# Mutating a minibinder against a Spo0A C-terminal domain protein

The target is the sporulation initiation factor Spo0A C-terminal domain-containing protein from Lachnospiraceae.

Target sequence: MDEIHKLLWRIGLRPNYVGYHYLAYAIKLVTEDETYLFNVTKRLYPEIASHSGTKVKNVERAIRSLITNYWDQFGGSYLSHLFGCPIVTKPYTREFIAILANILKLNTYV

Starting binder sequence: MSEEEYVLKAFEKYGVRNLKDIMKLSDEELKKIYEEVAKKLSGEYREEFEEIAKEDNLRTALIVTLMVVQEIVKKQNQ

The two are predicted to dock like this:
Amino acid sequence: MDEIHKLLWRIGLRPNYVGYHYLAYAIKLVTEDETYLFNVTKRLYPEIASHSGTKVKNVERAIRSLITNYWDQFGGSYLSHLFGCPIVTKPYTREFIAILANILKLNTYV
Amino acid sequence: MSEEEYVLKAFEKYGVRNLKDIMKLSDEELKKIYEEVAKKLSGEYREEFEEIAKEDNLRTALIVTLMVVQEIVKKQNQ
Repeated sequence: MDEIHKLLWRIGLRPNYVGYHYLAYAIKLVTEDETYLFNVTKRLYPEIASHSGTKVKNVERAIRSLITNYWDQFGGSYLSHLFGCPIVTKPYTREFIAILANILKLNTYV
Repeated sequence: MSEEEYVLKAFEKYGVRNLKDIMKLSDEELKKIYEEVAKKLSGEYREEFEEIAKEDNLRTALIVTLMVVQEIVKKQNQ
């Protein structure tokens, strides 16, 4: 979890949004089992919703709103830098989570 | 050779070994790889691959599939 929070803070995200903690947990689940990305509606969002004591629709909407607000504020510059290639259009939720999980996987060093 | 290894070979045929390689592809290249990968997938994985392409786009379907397949093959070779 510390590396996930460090990454989110590095790209400019802060925990003042409800979607922040849903996104952080989503990234944790995907790094443990990447098949969650095939099954976001059937597995990923329900697991986050159960863990957080909320509805699946609330999880989905909060993450989507977070990504939209993020993109409106920062565009792709921080993500492109960390990912190592241009990200020029706002990613959908799956792509956003996949990119972040990939950055963690490649940048998790000692 | 497993189904997952054949899928990785399909990606490699088009020079794709990591997610950044997918981000550099043209729409025409994405369509070609999508069709090749779809032929190699079966069952639930093919259904989810095609559903992601429909819900999101071809690039996302390929990104997710490459990530998942690389992890499965990594575990098979441990």

All structures here are computed models of the complex, and the outcomes drawn from them are predictions, not measurements.

## 1. I52E + E55L

In helix 4 of the starting binder, our first parent sequence, Ile52 touches target Phe38 and Arg94, and Glu55 forms a salt bridge with Arg94. The design scores far below the parent sequence. Glu52 pairs with Arg94 but leaves Phe38, while Leu55 finds no lasting partner. Relocating the salt bridge probably cannot make up for the lost hydrophobic contact, though either mutation may be responsible.

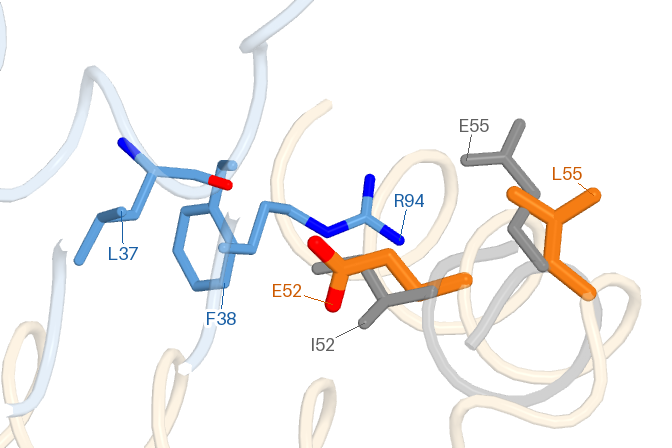
I52E + E55L near target Leu37, Phe38 and Arg94, with old side chains gray, new ones orange and target residues blue. These views use one predicted model apiece and draw its polar contacts as dashes; the discussion ignores those that don't recur across predictions.

## 2. I52P + D56F

Binder Ile52 rests against target Phe38 and Arg94, while Asp56 touches target Tyr92 and pairs with Arg94. This design also scores far below the parent sequence. Its placement on the target is too uncertain to read contacts from. Proline may disrupt helix 4, and phenylalanine cannot supply a salt bridge.

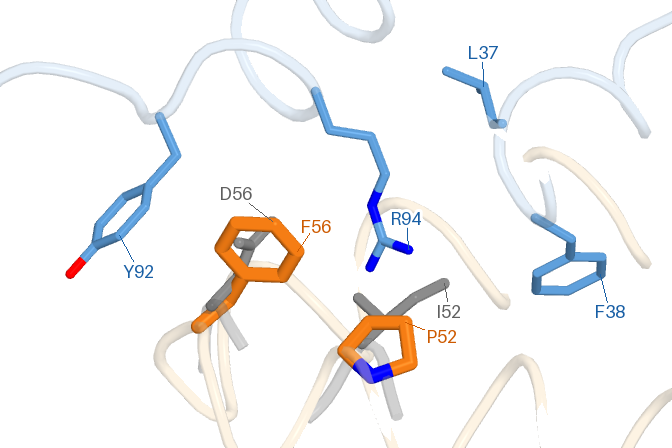
I52P + D56F, with target Phe38, Tyr92 and Arg94.

## 3. R59A

Arg59, in binder helix 5, forms a salt bridge with target Glu95. With alanine there, the design scores below the parent sequence. Ala59 makes no persistent contact, so the missing charge pair is the likely cost.

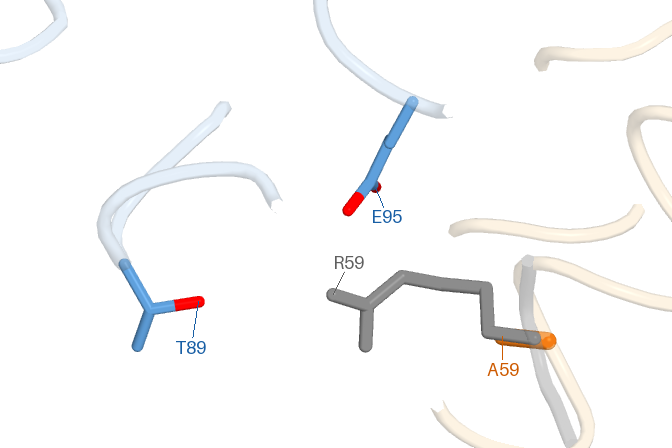
R59A beside target Thr89 and Glu95.

## 4. R59K + T60L

Binder Arg59 pairs with target Glu95, and its neighbor Thr60 lies against target Arg94. Together the mutations score far below the parent sequence. The binder sits differently, with Leu60 meeting target Ile87 and Glu95 and Lys59 lacking a stable partner. Leucine may be too bulky for the original arrangement, but its effect cannot be separated from that of lysine.

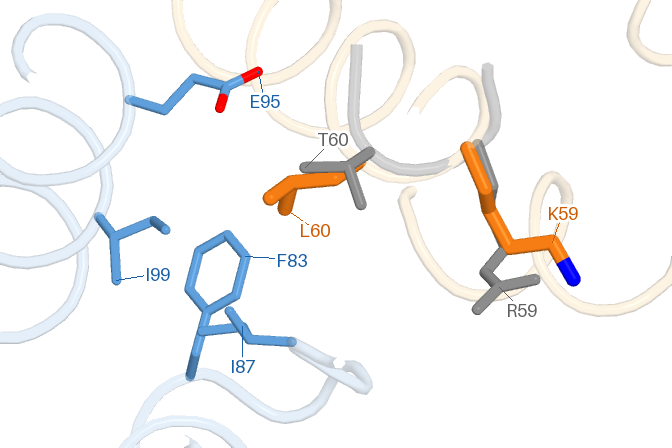
R59K + T60L near target Ile87 and Glu95, with the old binder overlaid on the new pose.

## 5. N57V

Asn57, in the binder loop between helices 4 and 5, only grazes target Tyr92. The design scores far below the parent sequence. Val57 makes fuller contact with Tyr92, and binder Thr60 gains a hydrogen bond to target Glu95, so the contacts do not explain the drop. The loop may need a backbone shape that asparagine adopts more easily than valine.

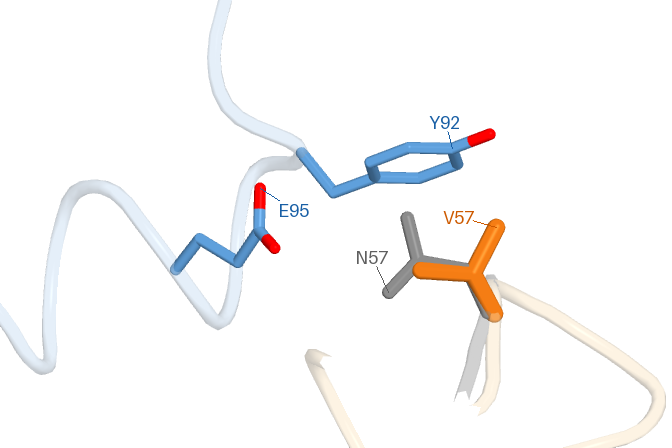
N57V with target Tyr92 and Glu95.

## 6. K20Q

Lys20, in binder helix 2, lies along target Phe83, Gly84 and Cys85. The design scores above the parent sequence and takes its place, carrying K20Q forward. Gln20 still touches Phe83 and Cys85, and adds hydrogen bonds to the Phe83 backbone and target Asn102. Its amide can both donate and accept hydrogen bonds, which probably suits this site better than lysine's charged tip.

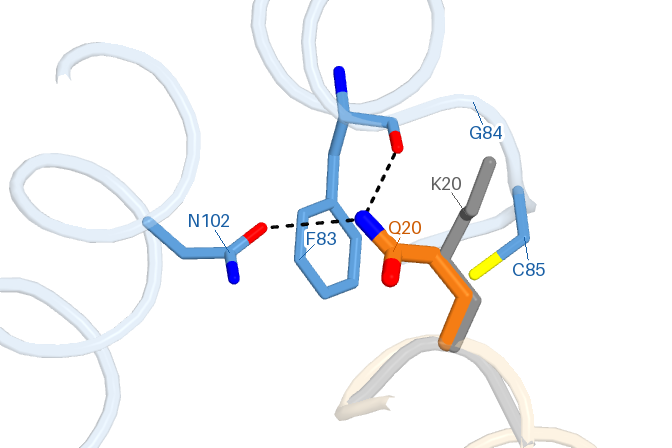
K20Q among target Phe83, Gly84, Cys85 and Asn102.

## 7. L19S

Binder Leu19, also in helix 2, contacts target Phe83 and Asn102. The serine design scores below the parent sequence. Ser19 stays against Phe83 and hydrogen-bonds to Asn102, but binder Gln20 loses its own bond to that residue. The likely result is less hydrophobic surface with no net polar gain.

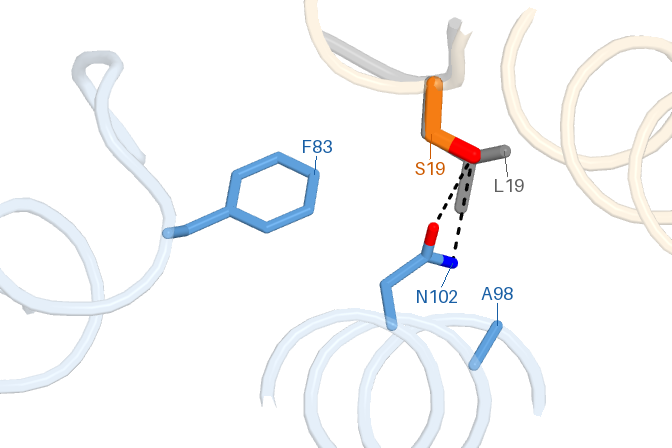
L19S near target Phe83, Ala98 and Asn102.

## 8. F49A + I52R

In binder helix 4, Phe49 has no regular target partner, whereas Ile52 touches target Phe38 and Arg94. The pair scores far below the parent sequence. The binder shifts, and Arg52 reaches the target's Lys90 backbone, Tyr92 and Glu95, while binder Leu19 and Gln20 lose interactions with target Asn102. Arginine may pull the binder out of position, or removing Phe49 may loosen its fold.

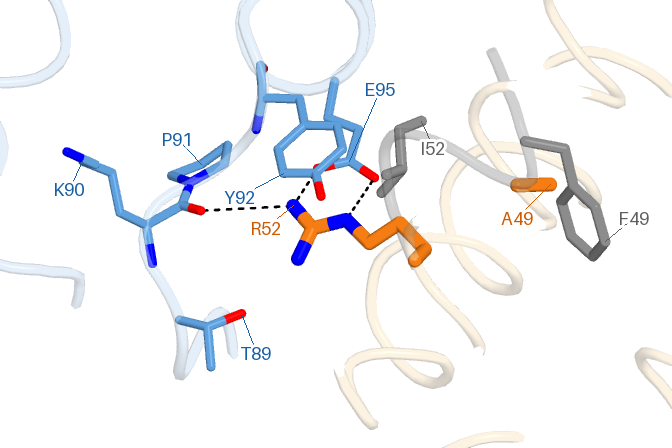
F49A + I52R near target Lys90, Tyr92 and Glu95, with the old binder overlaid on the new pose.

## 9. L19I + K75Q

Binder Leu19 meets target Phe83 and Asn102, and Lys75 in helix 5 just brushes target Glu32. The design scores about level with the parent sequence and is not kept. Ile19 retains leucine's partners, while Gln75 has no lasting contact. Set beside L19S, this suggests that position 19 needs hydrophobic bulk more than an exact shape.

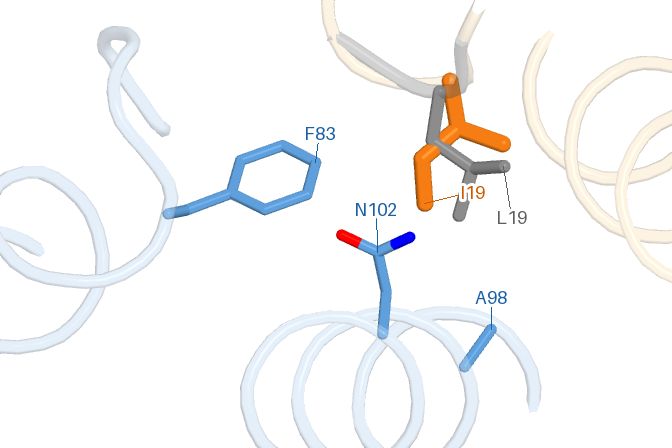
L19I beside target Phe83, Ala98 and Asn102.

## 10. E48N + E71R

Binder Glu48, in helix 4, touches target Phe38. In helix 5, Glu71 pairs with target Lys105 but also lies against the like-charged target Glu34. This design scores above the parent sequence and replaces it, so both mutations join K20Q.

Asn48 keeps the Phe38 contact. Arg71 forms a salt bridge with Glu34 and a hydrogen bond to the backbone of target Thr31, although it now faces a like charge in Lys105. That exchange plausibly explains the gain, but neither mutation is tested alone.

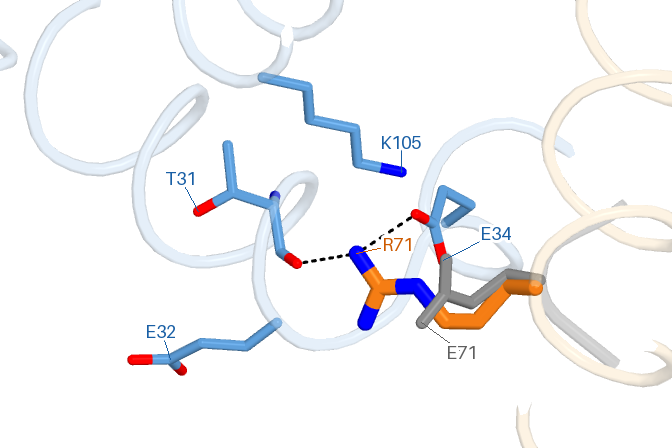
E71R among target Thr31, Glu32, Glu34 and Lys105.

## 11. N48L + I52Y

Binder Asn48 and Ile52 both contact target Phe38, and Ile52 also meets target Arg94. The result scores far below the parent sequence. These contacts persist, Leu48 reaches target Asn39, and Tyr52 hydrogen-bonds to the Phe38 backbone. However, binder Val68 leaves target Glu34, and Arg71 loses its bond to target Thr31. Extra bulk on helix 4 may unsettle helix 5.

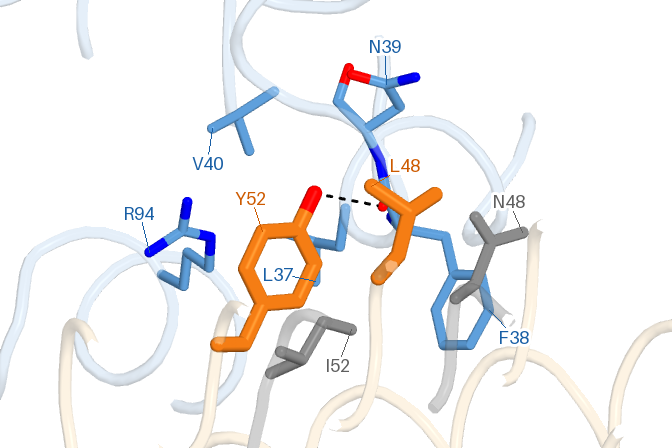
N48L + I52Y near target Phe38, Asn39 and Arg94.

## 12. I52V + T60S

Binder Ile52 and Thr60 both lie against target Arg94, with Ile52 also touching target Phe38. Scoring about the same as the parent sequence, the design is set aside. Val52 keeps isoleucine's partners, and Ser60 trades Arg94 for a hydrogen bond to target Glu95. Slightly smaller side chains of similar chemistry appear to be tolerated.

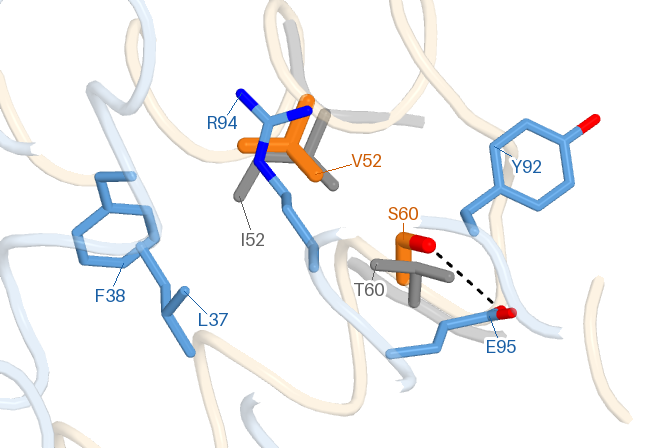
I52V + T60S with target Phe38, Arg94 and Glu95.

## 13. V64Y

Val64, in binder helix 5, nestles against target Leu37 and Phe38. With tyrosine, the design scores far below the parent sequence. Tyr64 touches the same residues, but binder Tyr45, Ile63 and Val68 lose contact with target Phe38, Glu95 and Thr35, respectively. The large ring probably crowds a closely fitted patch and pushes nearby surfaces apart.

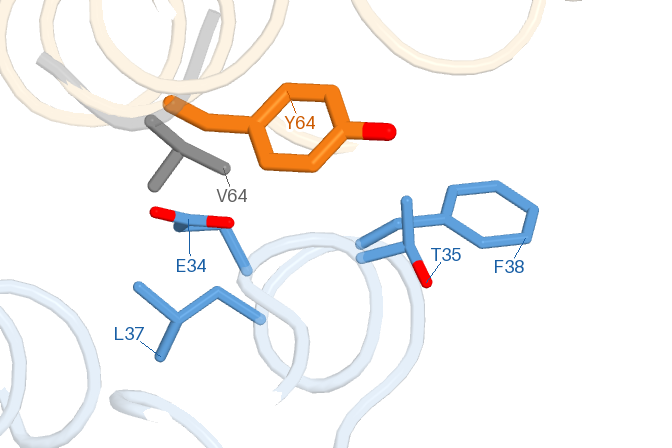
V64Y beside target Glu34, Thr35, Leu37 and Phe38.

## 14. T60R

Binder Thr60 sits against target Arg94. This mutation scores far below the parent sequence. The binder cannot be placed reliably, so the new contacts are unknown. Given the leucine and serine designs, limited space is a plausible cause, perhaps compounded by repulsion from Arg94.

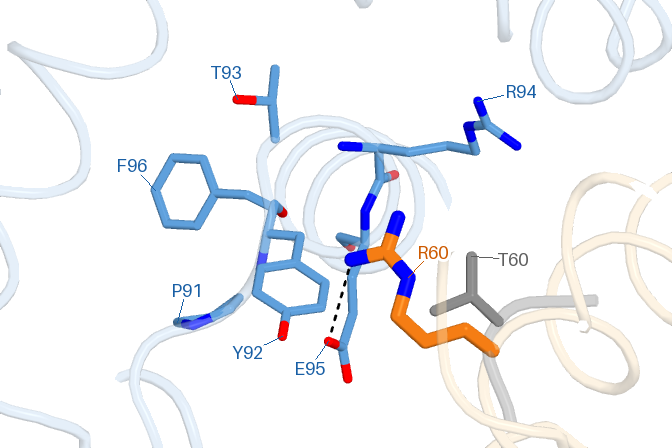
T60R with target Tyr92, Arg94 and Glu95.

## 15. M23F + T65V

Met23 in binder helix 2 touches target Phe83 and Cys85, while Thr65 in helix 5 skims target Phe38. The design scores roughly even with the parent sequence, which stays. Phe23 adds target Ile99 to methionine's partners, and Val65 settles against Phe38, but binder Ile63 leaves target Glu95. The added hydrophobic contact brings no clear gain in predicted binding.

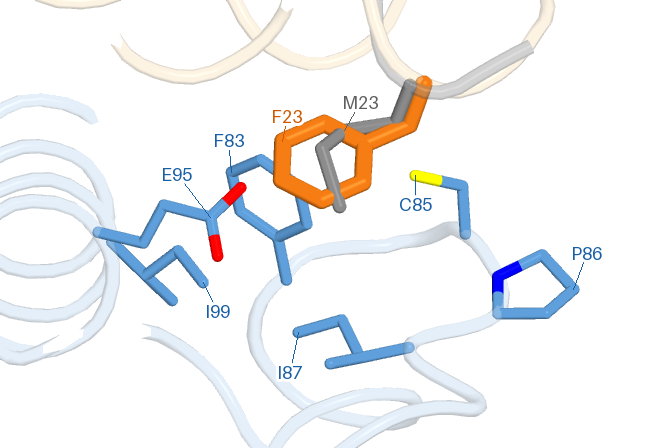
M23F near target Phe83, Cys85 and Ile99.

## 16. T65V

Binder Thr65, in glancing contact with target Phe38, now changes alone. The design scores on a par with the parent sequence and is not carried forward. Val65 again rests against Phe38, with no changes elsewhere. Valine and threonine are similar in shape, so the hydroxyl seems dispensable. By comparison, M23F also looks roughly neutral.

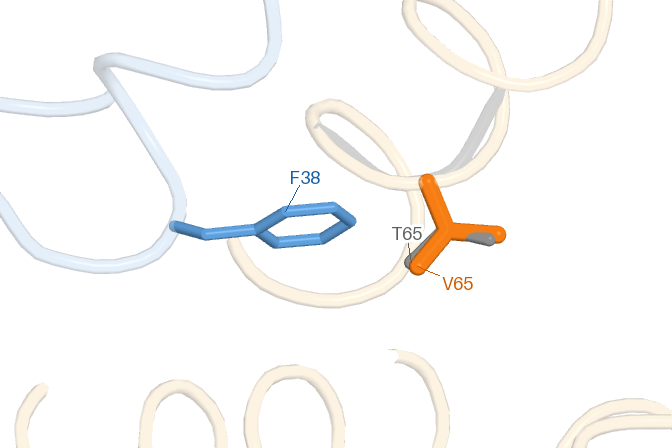
T65V beside target Phe38.

## 17. K24R + I52V

Lys24 in binder helix 2 lightly touches target Cys85, and Ile52 contacts target Phe38 and Arg94. The parent sequence stays, as this design scores about level with it. Arg24 only grazes target Gly84 and Cys85, and Val52 preserves isoleucine's contacts, though binder Tyr45 leaves Phe38. Position 24 seems peripheral, and valine again appears adequate at 52.

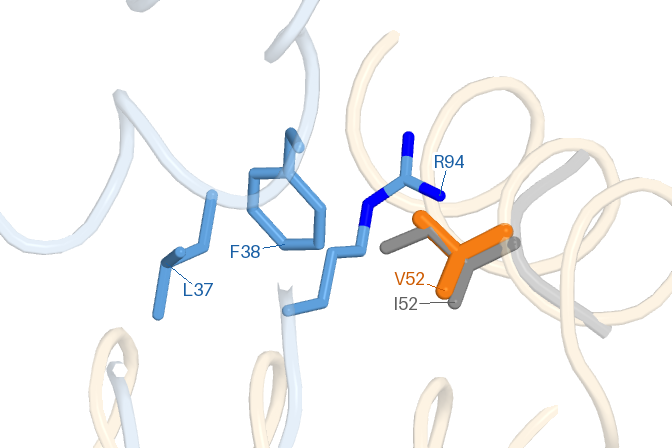
I52V with target Leu37, Phe38 and Arg94.

## 18. D56R + R71Y

Binder Asp56 touches target Tyr92 and pairs with Arg94, while binder Arg71 engages the target's Glu34 and Thr31 backbone. The design scores far below the parent sequence. Arg56 keeps only Tyr92. Tyr71 lies along target Asp33, Glu34 and Thr35 and hydrogen-bonds to the Glu32 backbone. The salt bridges at the mutated positions vanish, as does that between binder Arg59 and target Glu95. These losses probably explain the drop, though each mutation's share is unknown.

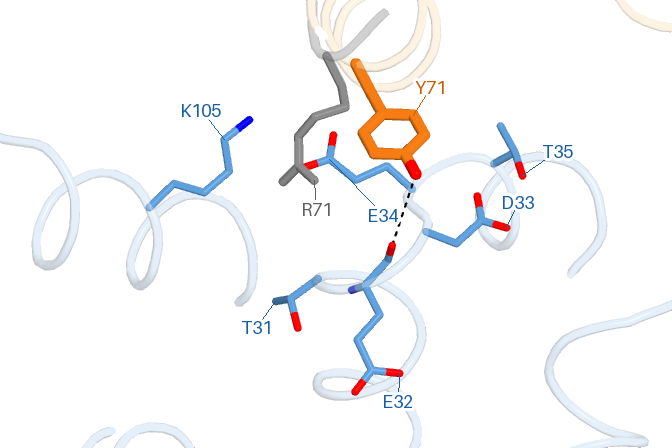
R71Y among target Glu32, Asp33, Glu34 and Thr35.

## What the target wants from a binder

The best overall is design 10, K20Q + E48N + E71R, which scores above the starting binder and has a confidently predicted interface.

Final binder sequence: MSEEEYVLKAFEKYGVRNLQDIMKLSDEELKKIYEEVAKKLSGEYRENFEEIAKEDNLRTALIVTLMVVQRIVKKQNQ

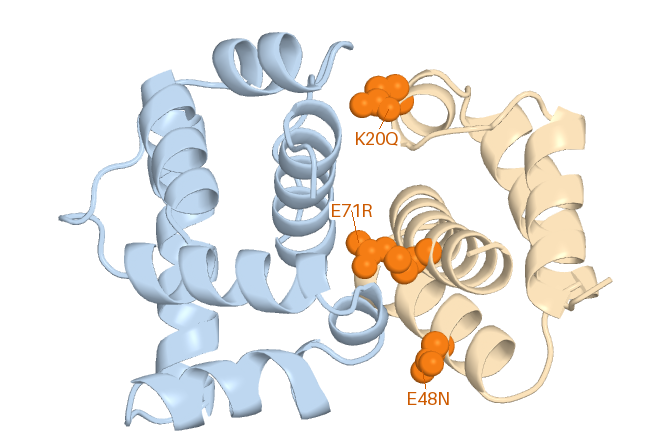
The whole final complex, with the target pale blue, the binder pale orange and the side chains from K20Q + E48N + E71R as orange spheres.

Around target Leu37 and Phe38, the predictions favor compact hydrophobic side chains: isoleucine or valine at binder position 52, and valine at 64. Binder Tyr45, Asn48, Met67 and Val68 complete this patch. Near target Phe83 and Asn102, they favor leucine or isoleucine at 19 and a hydrogen-bonding glutamine at 20, with methionine or phenylalanine acceptable at 23.

The predictions also favor matched charges, with binder Glu55 and Asp56 facing target Arg94, binder Arg59 facing target Glu95, and binder Arg71 facing target Glu34. Of these, only Arg59 is tested by a single mutation. Binder position 60 is best kept small and polar, and loop position 57 fares much better with asparagine than with valine.

The changes to avoid, by these predictions, are bulk at 60 or 64, serine at 19 and removal of the charge pairs. Charged residues, proline and tyrosine at 52 are also suspect, although each appears only alongside another mutation.